User: What are the sequences?

Model: The target, a Pedobacter DUF6265 family protein or one domain of it: MKMKGNLFVVCKLFMMVSSQLAYSQSKVEKEFEKLEWLVGKWERTNSKPGQSGYEEWAKVTPTKITGKGVTLKGKEIVFLEELEINIQGDEIFYNVKISGEPEPVSFKFTSISNKDFVCENAAHDFPKKITYQKKGKNVTAIVSGNGQVLLYEFSPSTRRTN

The starting binder, a nanobody numbered sequentially: QVQLQESGGGLVQAGGSLRLSCAASGIIFGQDQPAWYRQTPGKQRERIAIITWDVEDEYVDSVKGRFTISRDDAKNTMYLQMNSLIPEDTAVYYCNLGQNHHAFARKFWGRGTQVTVSS

Structure prediction before any mutation:
Amino acid sequence: MKMKGNLFVVCKLFMMVSSQLAYSQSKVEKEFEKLEWLVGKWERTNSKPGQSGYEEWAKVTPTKITGKGVTLKGKEIVFLEELEINIQGDEIFYNVKISGEPEPVSFKFTSISNKDFVCENAAHDFPKKITYQKKGKNVTAIVSGNGQVLLYEFSPSTRRTN
Amino acid sequence: QVQLQESGGGLVQAGGSLRLSCAASGIIFGQDQPAWYRQTPGKQRERIAIITWDVEDEYVDSVKGRFTISRDDAKNTMYLQMNSLIPEDTAVYYCNLGQNHHAFARKFWGRGTQVTVSS
């Protein structure tokens, strides 16, 4: 009798806690989950001759994805760019770390789906817009503004990330 | 202190050539993406050429095939080779170093050098 009553109380408390946790997820957090496809390592397919490169994205928290863009000559890293996608208030931002500056350059998400997104900063000289598109297994990143475009093509990494 | 110094501007006849140079000091040149801009009177400054680290160099259509951007990391210097010049190329030319693919911060600028192309 006592063991059945104690188990029943524990089960009710567990169910109520589980319901409260599930109910607390915000609308912007649900939108952020659409970015799960970005997580992983992406090999650049349009590098200059003699170079290679990749982007690598990792989910750090339910509200933060970190990334890096890397260019190599042989085994030497010759360029590194640090990136972060996060939630700030009710919005999602794509943040580019600028070496030697306390603040990143930030682009606000203006559209998002399970396979693409657009983020913008009209006050920035270039780019004003960053677009990622997943088409089949491949990804295209497009940075654009003022009638100018830079295009980065990627395929999924075939190697383990470790 | 980061400084960018342009040189090689001047007066040239149409059809001629110039080579602009931009020497950088106080910065590790190899971590940045060199660019050249130009500005004509009454217009906004326009990026005309950029070296990216990882994809093909980019030029505006008006200079493609005539201008070539390059860099010499050993001399910490960037260049703009300007061939087949036309009067519409008359402008102040600026060098610039940007840091990122996804945000060209335009953090460092030269003072500019005048190029004048006579008919």
């Amino acid at each position: 009798m006592k063991m059945k009553g104690n188990l029943f109380v524990v089960c009710k408390l567990f169910m109520m806690v589980s319901s409260q946790l599930a109910y607390s997820q915000s609308k912007v957090e649900k939108e952020f989950e659409k970015l799960e496809w970005l997580v992983g390592k992406w090999e650049r397919t349009n590098s200059k001759p003699g170079q290679s490169g990749y982007e690598e994205w990792a989910k750090v928290t339910p509200t933060k994805i970190t990334g890096k863009g890397v260019t190599l000559k042989g085994k030497e890293i010759v360029f590194l760019e640090e990136l972060e996608i996060n939630i700030q208030g009710d919005e999602i931002f794509y943040n580019v770390k600028i070496s030697g500056e306390p603040e990143p350059v930030s682009f606000k998400f203006t559209s998002i789906s399970n396979k693409d997104f657009v983020c913008e900063n009209a006050a920035h000289d270039f780019p004003k817009k960053i677009t990622y598109q997943k088409k089949g297994k491949n990804v295209t990143a497009i940075v654009s503004g003022n009638g100018q475009v830079l295009l980065y093509e990627f395929s999924p990494s075939t190697r383990r990330t470790n | 202190q980061v400084q960018l110094q342009e040189s090689g501007g001047g007066l040239v006849q149409a059809g001629g050539s110039l080579r602009l140079s931009c020497a950088a000091s106080g910065i590790i040149f190899g971590q940045d993406q060199p660019a050249w801009y130009r500005q004509t009177p009454g217009k906004q400054r326009e990026r005309i050429a950029i070296i990216t680290w990882d994809v093909e160099d980019e030029y505006v259509d008006s200079v493609k095939g005539r201008f070539t951007i390059s860099r010499d990391d050993a001399k910490n210097t960037m260049y703009l080779q300007m061939n087949s010049l036309i009067p519409e190329d008359t402008a102040v030319y600026y060098c610039n170093l940007g840091q990122n693919h996804h945000a060209f911060a335009r953090k460092f600028w030269g003072r500019g050098t005048q190029v004048t192309v006579s008919s």

User: Where does it sit?

Model: CDR2 lies by target Arg44, Lys48 and Phe79, while CDR3 covers strand residues including Glu81 and Val96 and the loop around Phe126. All structures and binding effects here are computed, not measured. Each variant is compared with the template, the best design so far.

User: With p.Val55Ile, p.His102Ile and p.Ala103Gly, would binding remain the same?

Model: No, it is predicted to decrease. In the template, Val55 in CDR2 touches target Asn46 and Tyr152. In CDR3, His102 hydrogen-bonds to target Glu81 and Tyr132, and Ala103 rests on target Val96, Val105 and Phe107. The variant has no reliable placement, and blame cannot be assigned.

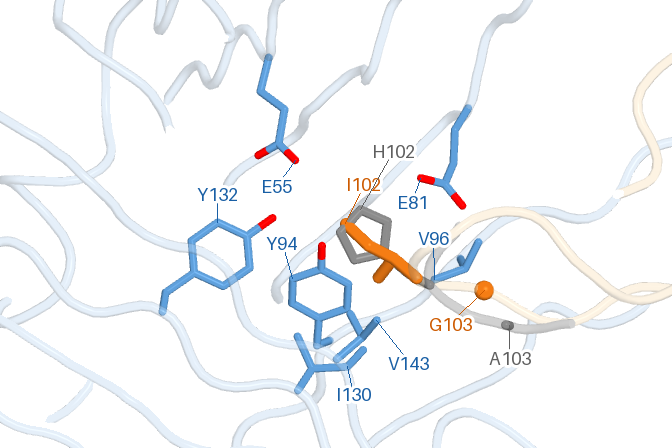
p.His102Ile and p.Ala103Gly near target Glu81 and Val96, with old side chains gray, new ones orange and target residues blue. Only one of the repeated predictions is pictured each time, with dashes for its possible hydrogen bonds; the description keeps to bonds found in a majority of the models.

User: How do p.Thr52Asn and p.Val55Ile alter recognition?

Model: Predicted recognition worsens. Thr52 in CDR2 contacts target Leu150, which may prefer threonine's methyl to a polar amide, but the new contacts are uncertain and neither substitution is isolated.

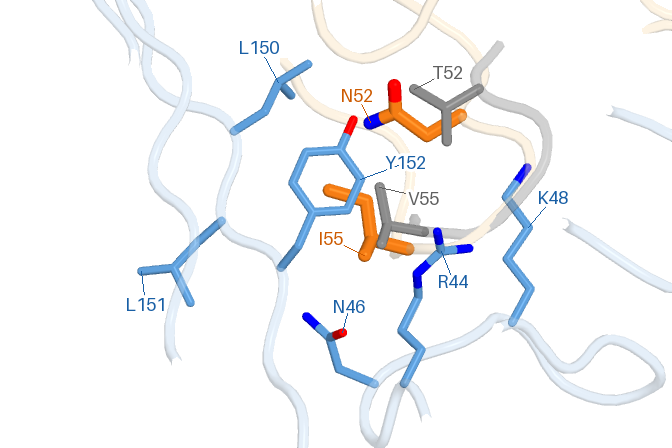
p.Thr52Asn and p.Val55Ile near target Asn46, Lys48 and Leu150.

User: Would p.Val55Asp, p.His102Gly and p.Lys107Arg make the complex more or less stable?

Model: Less stable in the model, with no dependable arrangement. Arginine retains the charge that pairs CDR3's Lys107 with target Glu101, but charging position 55 and emptying position 102 could both cost packing.

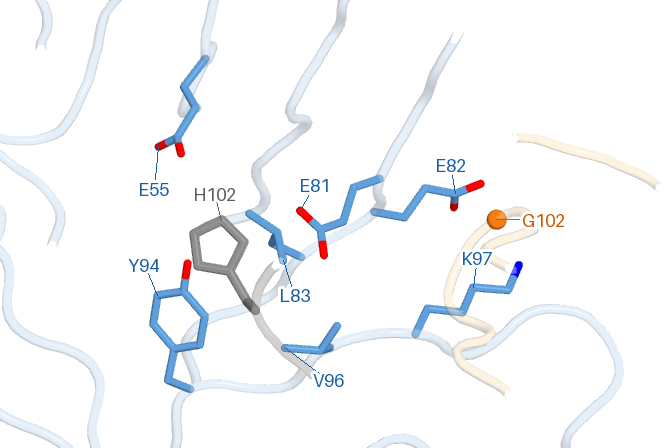
p.His102Gly, overlaid on the template's pose, near target Glu81 and Tyr94.

User: If p.His102Ile were the only difference, would binding hold?

Model: Probably not; the prediction leans toward a decrease. Isoleucine cannot form histidine's side-chain hydrogen bonds, which may matter in this template, though its placement is unresolved.

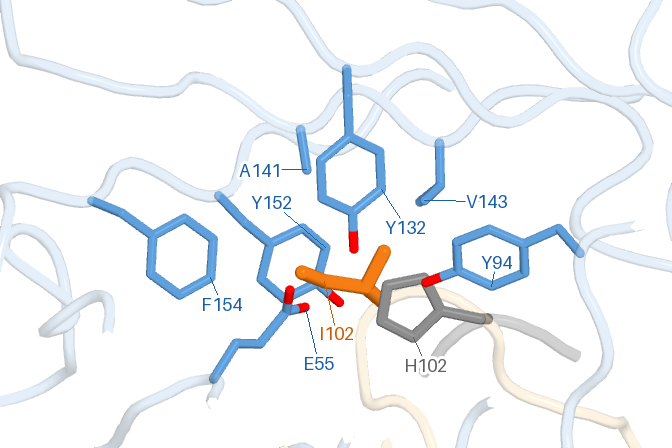
p.His102Ile near target Tyr94, Tyr132 and Val143.

User: What does p.Phe104Leu do to recognition?

Model: It worsens in the prediction. Phe104 in CDR3 lies against target Phe126 and Leu150. No trustworthy complex emerges with leucine, suggesting that this patch needs the broad aromatic ring.

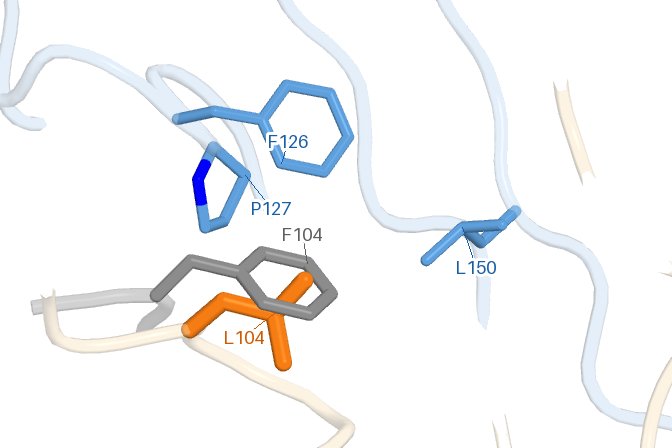
p.Phe104Leu near target Phe126 and Leu150.

User: Is the complex more or less stable with p.Asp54Ala and p.Phe104Lys?

Model: Less stable, as computed, and its geometry is unclear. Alanine cannot keep the salt bridge from CDR2's Asp54 to target Arg44 or its hydrogen bond to target Thr71, while lysine brings charge to a hydrophobic patch. Either could be responsible.

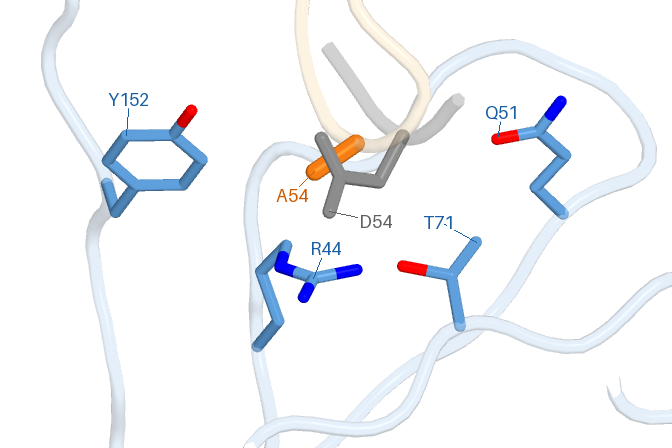
p.Asp54Ala near target Arg44 and Thr71.

User: Would binding stay the same with p.His102Met alone?

Model: No, it is expected to decrease. The model cannot settle this variant; flexible methionine may replace neither histidine's shape nor its hydrogen bonds.

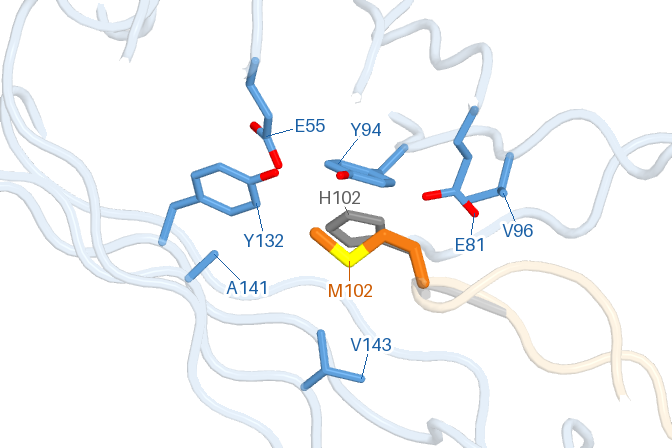
p.His102Met near target Glu81, Tyr94 and Tyr132.

User: How do p.Trp53Phe, p.Val55Ile and p.His102Ile affect recognition?

Model: Predicted recognition improves, and this becomes the template. Phe53 in CDR2 keeps tryptophan's contacts with target Val78 and Phe79 and adds Thr71. Ile55 additionally reaches target Leu150. Ile102 gives up hydrogen bonds but packs against target Glu81, Val96 and Val143. Since p.His102Ile alone probably hurts, its value seems to depend on its companions.

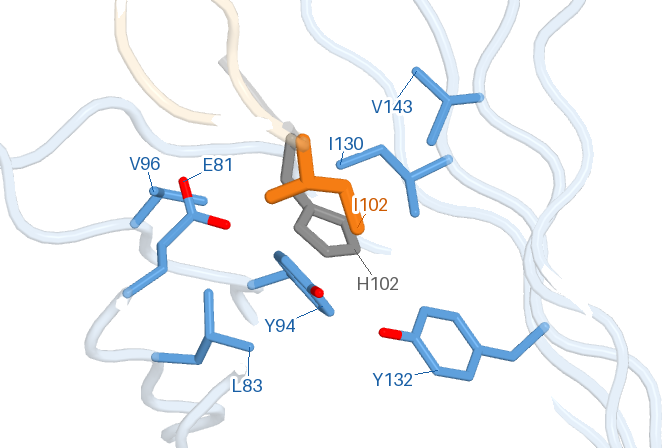
p.His102Ile near target Glu81, Val96 and Val143.

User: Would p.Thr52Asn, p.Ala103Gly and p.Arg106Lys raise or lower stability?

Model: Modelled stability falls sharply, leaving no credible placement. Glycine removes the methyl facing target Val96 and Val105, and lysine may imperfectly replace the salt bridge from CDR3's Arg106 to target Glu101. Asn52 could also contribute.

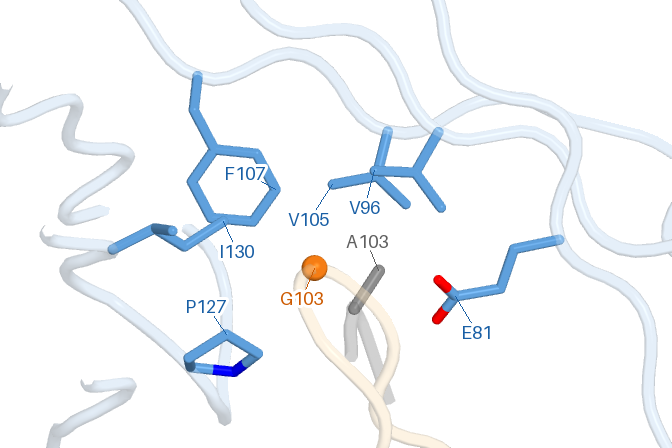
p.Ala103Gly near target Val96, Val105 and Phe107.

User: With p.His101Gly and p.Lys107Met, would binding be unchanged?

Model: No, it is predicted to increase, and both carry forward. His101 in CDR3 contacts target Phe79, Glu81 and Tyr152; glycine only grazes the first two. Met107 trades a hydrogen bond to target Phe126's backbone for packing against that residue and Asp125. Binder Asn100 now reaches target Phe79, so the loop may fit better, though neither substitution earns sole credit.

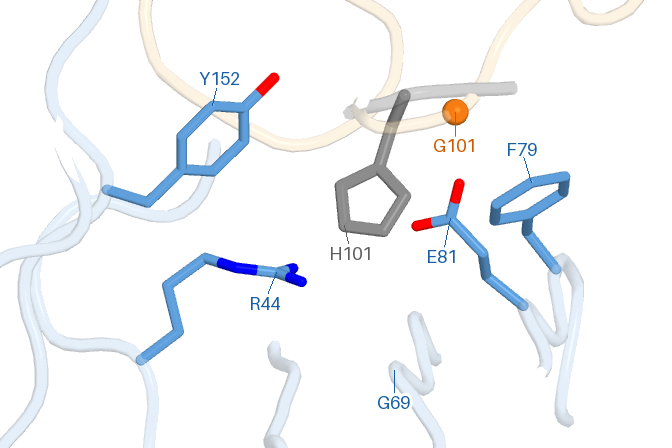
p.His101Gly near target Phe79, Glu81 and Tyr152.

User: How does recognition respond to p.Gln31Ile and p.Ile102Ala?

Model: It is predicted to worsen greatly. Position 31 in CDR1 swaps a hydrogen bond to target Val78's backbone for contact with Phe79. Ala102 loses isoleucine's backbone hydrogen bond to target Glu81 and most of its packing, plausibly leaving a hollow.

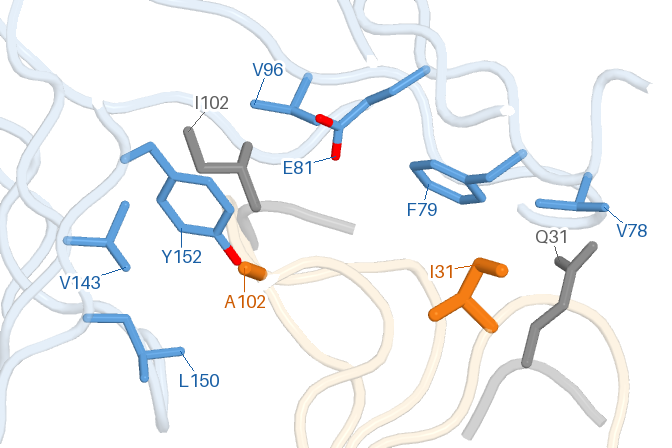
p.Gln31Ile and p.Ile102Ala near target Phe79, Glu81 and Val143.

User: Is the complex more or less stable with p.Ala105Gly?

Model: Much more stable in the model, making this the template. Ala105 in CDR3 rests on target Ile98, whereas glycine merely brushes Ile98 and His124. The contacts do not explain the gain; extra backbone freedom might.

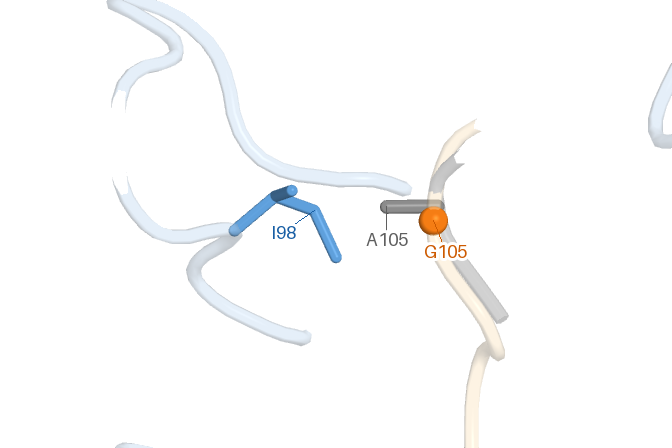
p.Ala105Gly near target Ile98.

User: Would p.Glu56Met and p.Ile102Val leave binding as it is?

Model: No, predicted binding drops steeply. Met56 in CDR2 keeps its backbone hydrogen bond to target Asn46 and adds contact with Pro49. Val102 loses packing against target Glu81 and Val96 while gaining Ile130. The binder shifts, pulling its Arg47 and Thr52 off target Leu150, and either substitution could be the cause.

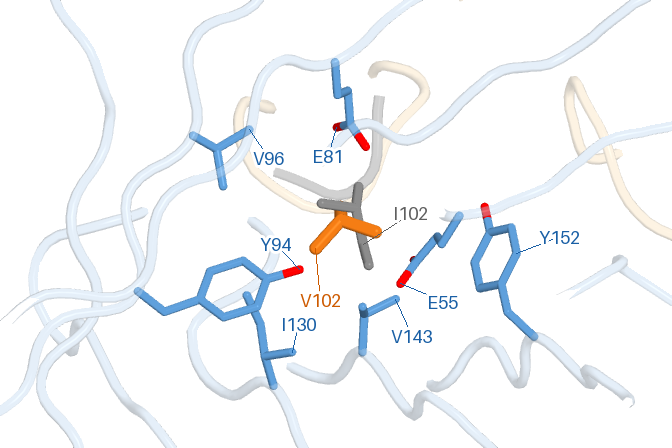
p.Ile102Val near target Val96, Ile130 and Val143.

User: How does p.Asp57Trp change recognition?

Model: Computed recognition worsens greatly, with no convincing docking. Asp57 in CDR2 forms a salt bridge with target Lys48, so losing the charge, adding bulk, or both likely explain it.

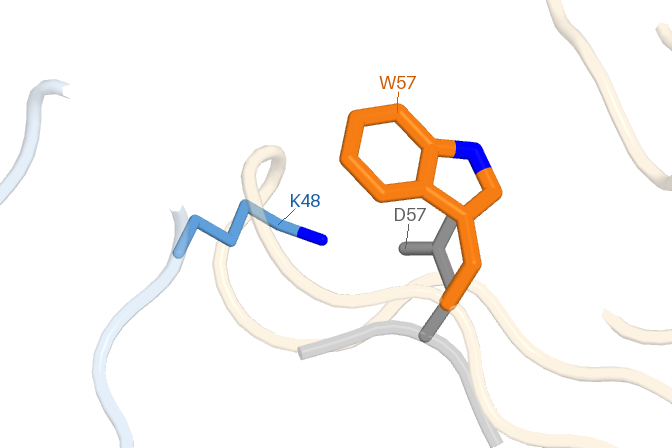
p.Asp57Trp, overlaid on the template's pose, near target Lys48.

User: What would p.Asp54Ser and p.Ala103Ile do to stability?

Model: The predicted complex is far less stable and poorly defined. Serine gives up the salt bridge to target Arg44, and isoleucine may crowd the space by target Val96 and Phe107. Their effects cannot be separated.

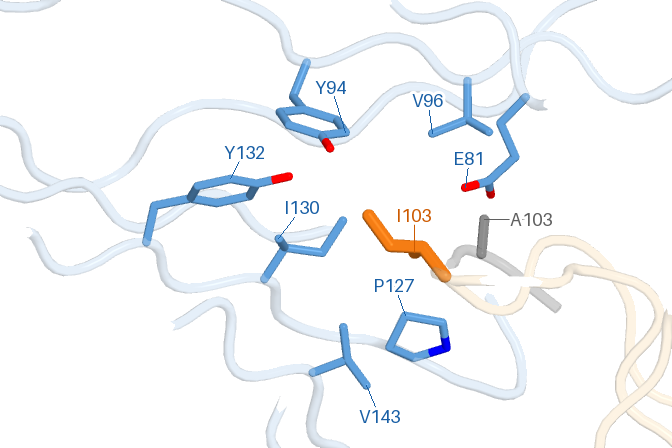
p.Ala103Ile near target Tyr94, Val96 and Ile130.

User: If p.Asp32Tyr were the only difference, would binding remain the same?

Model: No, it is predicted to increase, and the substitution is kept. Neither residue at this CDR1 position touches the target consistently, so contacts offer no explanation.

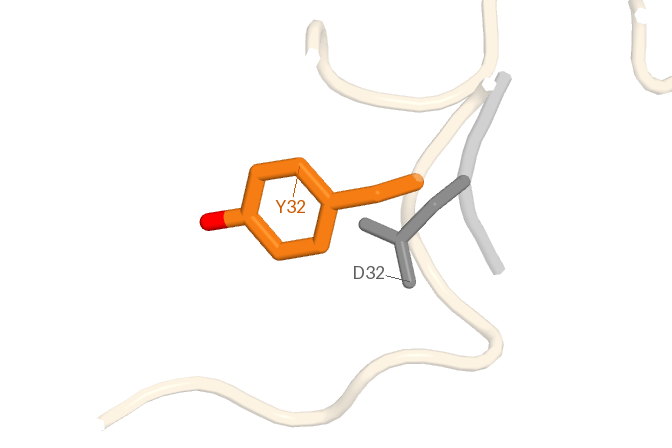
p.Asp32Tyr, with no target residue close enough to draw.

User: Which design is best overall?

Model: The one combining p.Asp32Tyr, p.Trp53Phe, p.Val55Ile, p.His101Gly, p.His102Ile, p.Ala105Gly and p.Lys107Met, predicted to bind far better than the start: QVQLQESGGGLVQAGGSLRLSCAASGIIFGQYQPAWYRQTPGKQRERIAIITFDIEDEYVDSVKGRFTISRDDAKNTMYLQMNSLIPEDTAVYYCNLGQNGIAFGRMFWGRGTQVTVSS

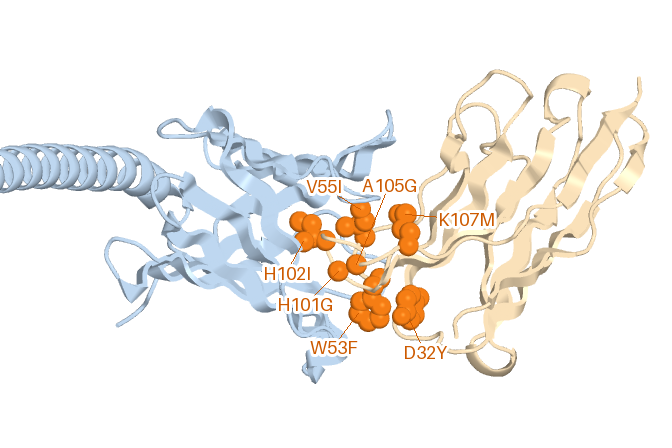
The final complex, target pale blue and binder pale orange, with side chains that differ from the start as orange spheres.

User: What does this target want from a binder?

Model: In CDR2, the predictions favor acidic Asp54 and Asp57 facing target Arg44 and Lys48, Phe53 against target Val78 and Phe79, and Thr52 and Ile55 against target Leu150, which framework Arg47 also touches.

In CDR3, they favor small Ala103 by target Val96, aromatic Phe104 against target Phe126, and glycine at 105. Ile102 suits the hollow by target Val96 when accompanied by Phe53 and Ile55, while Gly101 and Met107 are supported as a pair.

They argue against replacing Asp57 with a bulky neutral residue or removing Phe104's ring. With less certainty, because those substitutions come in combinations, they also discourage neutralizing Asp54, shrinking Ile102, resizing Ala103 or placing asparagine at 52.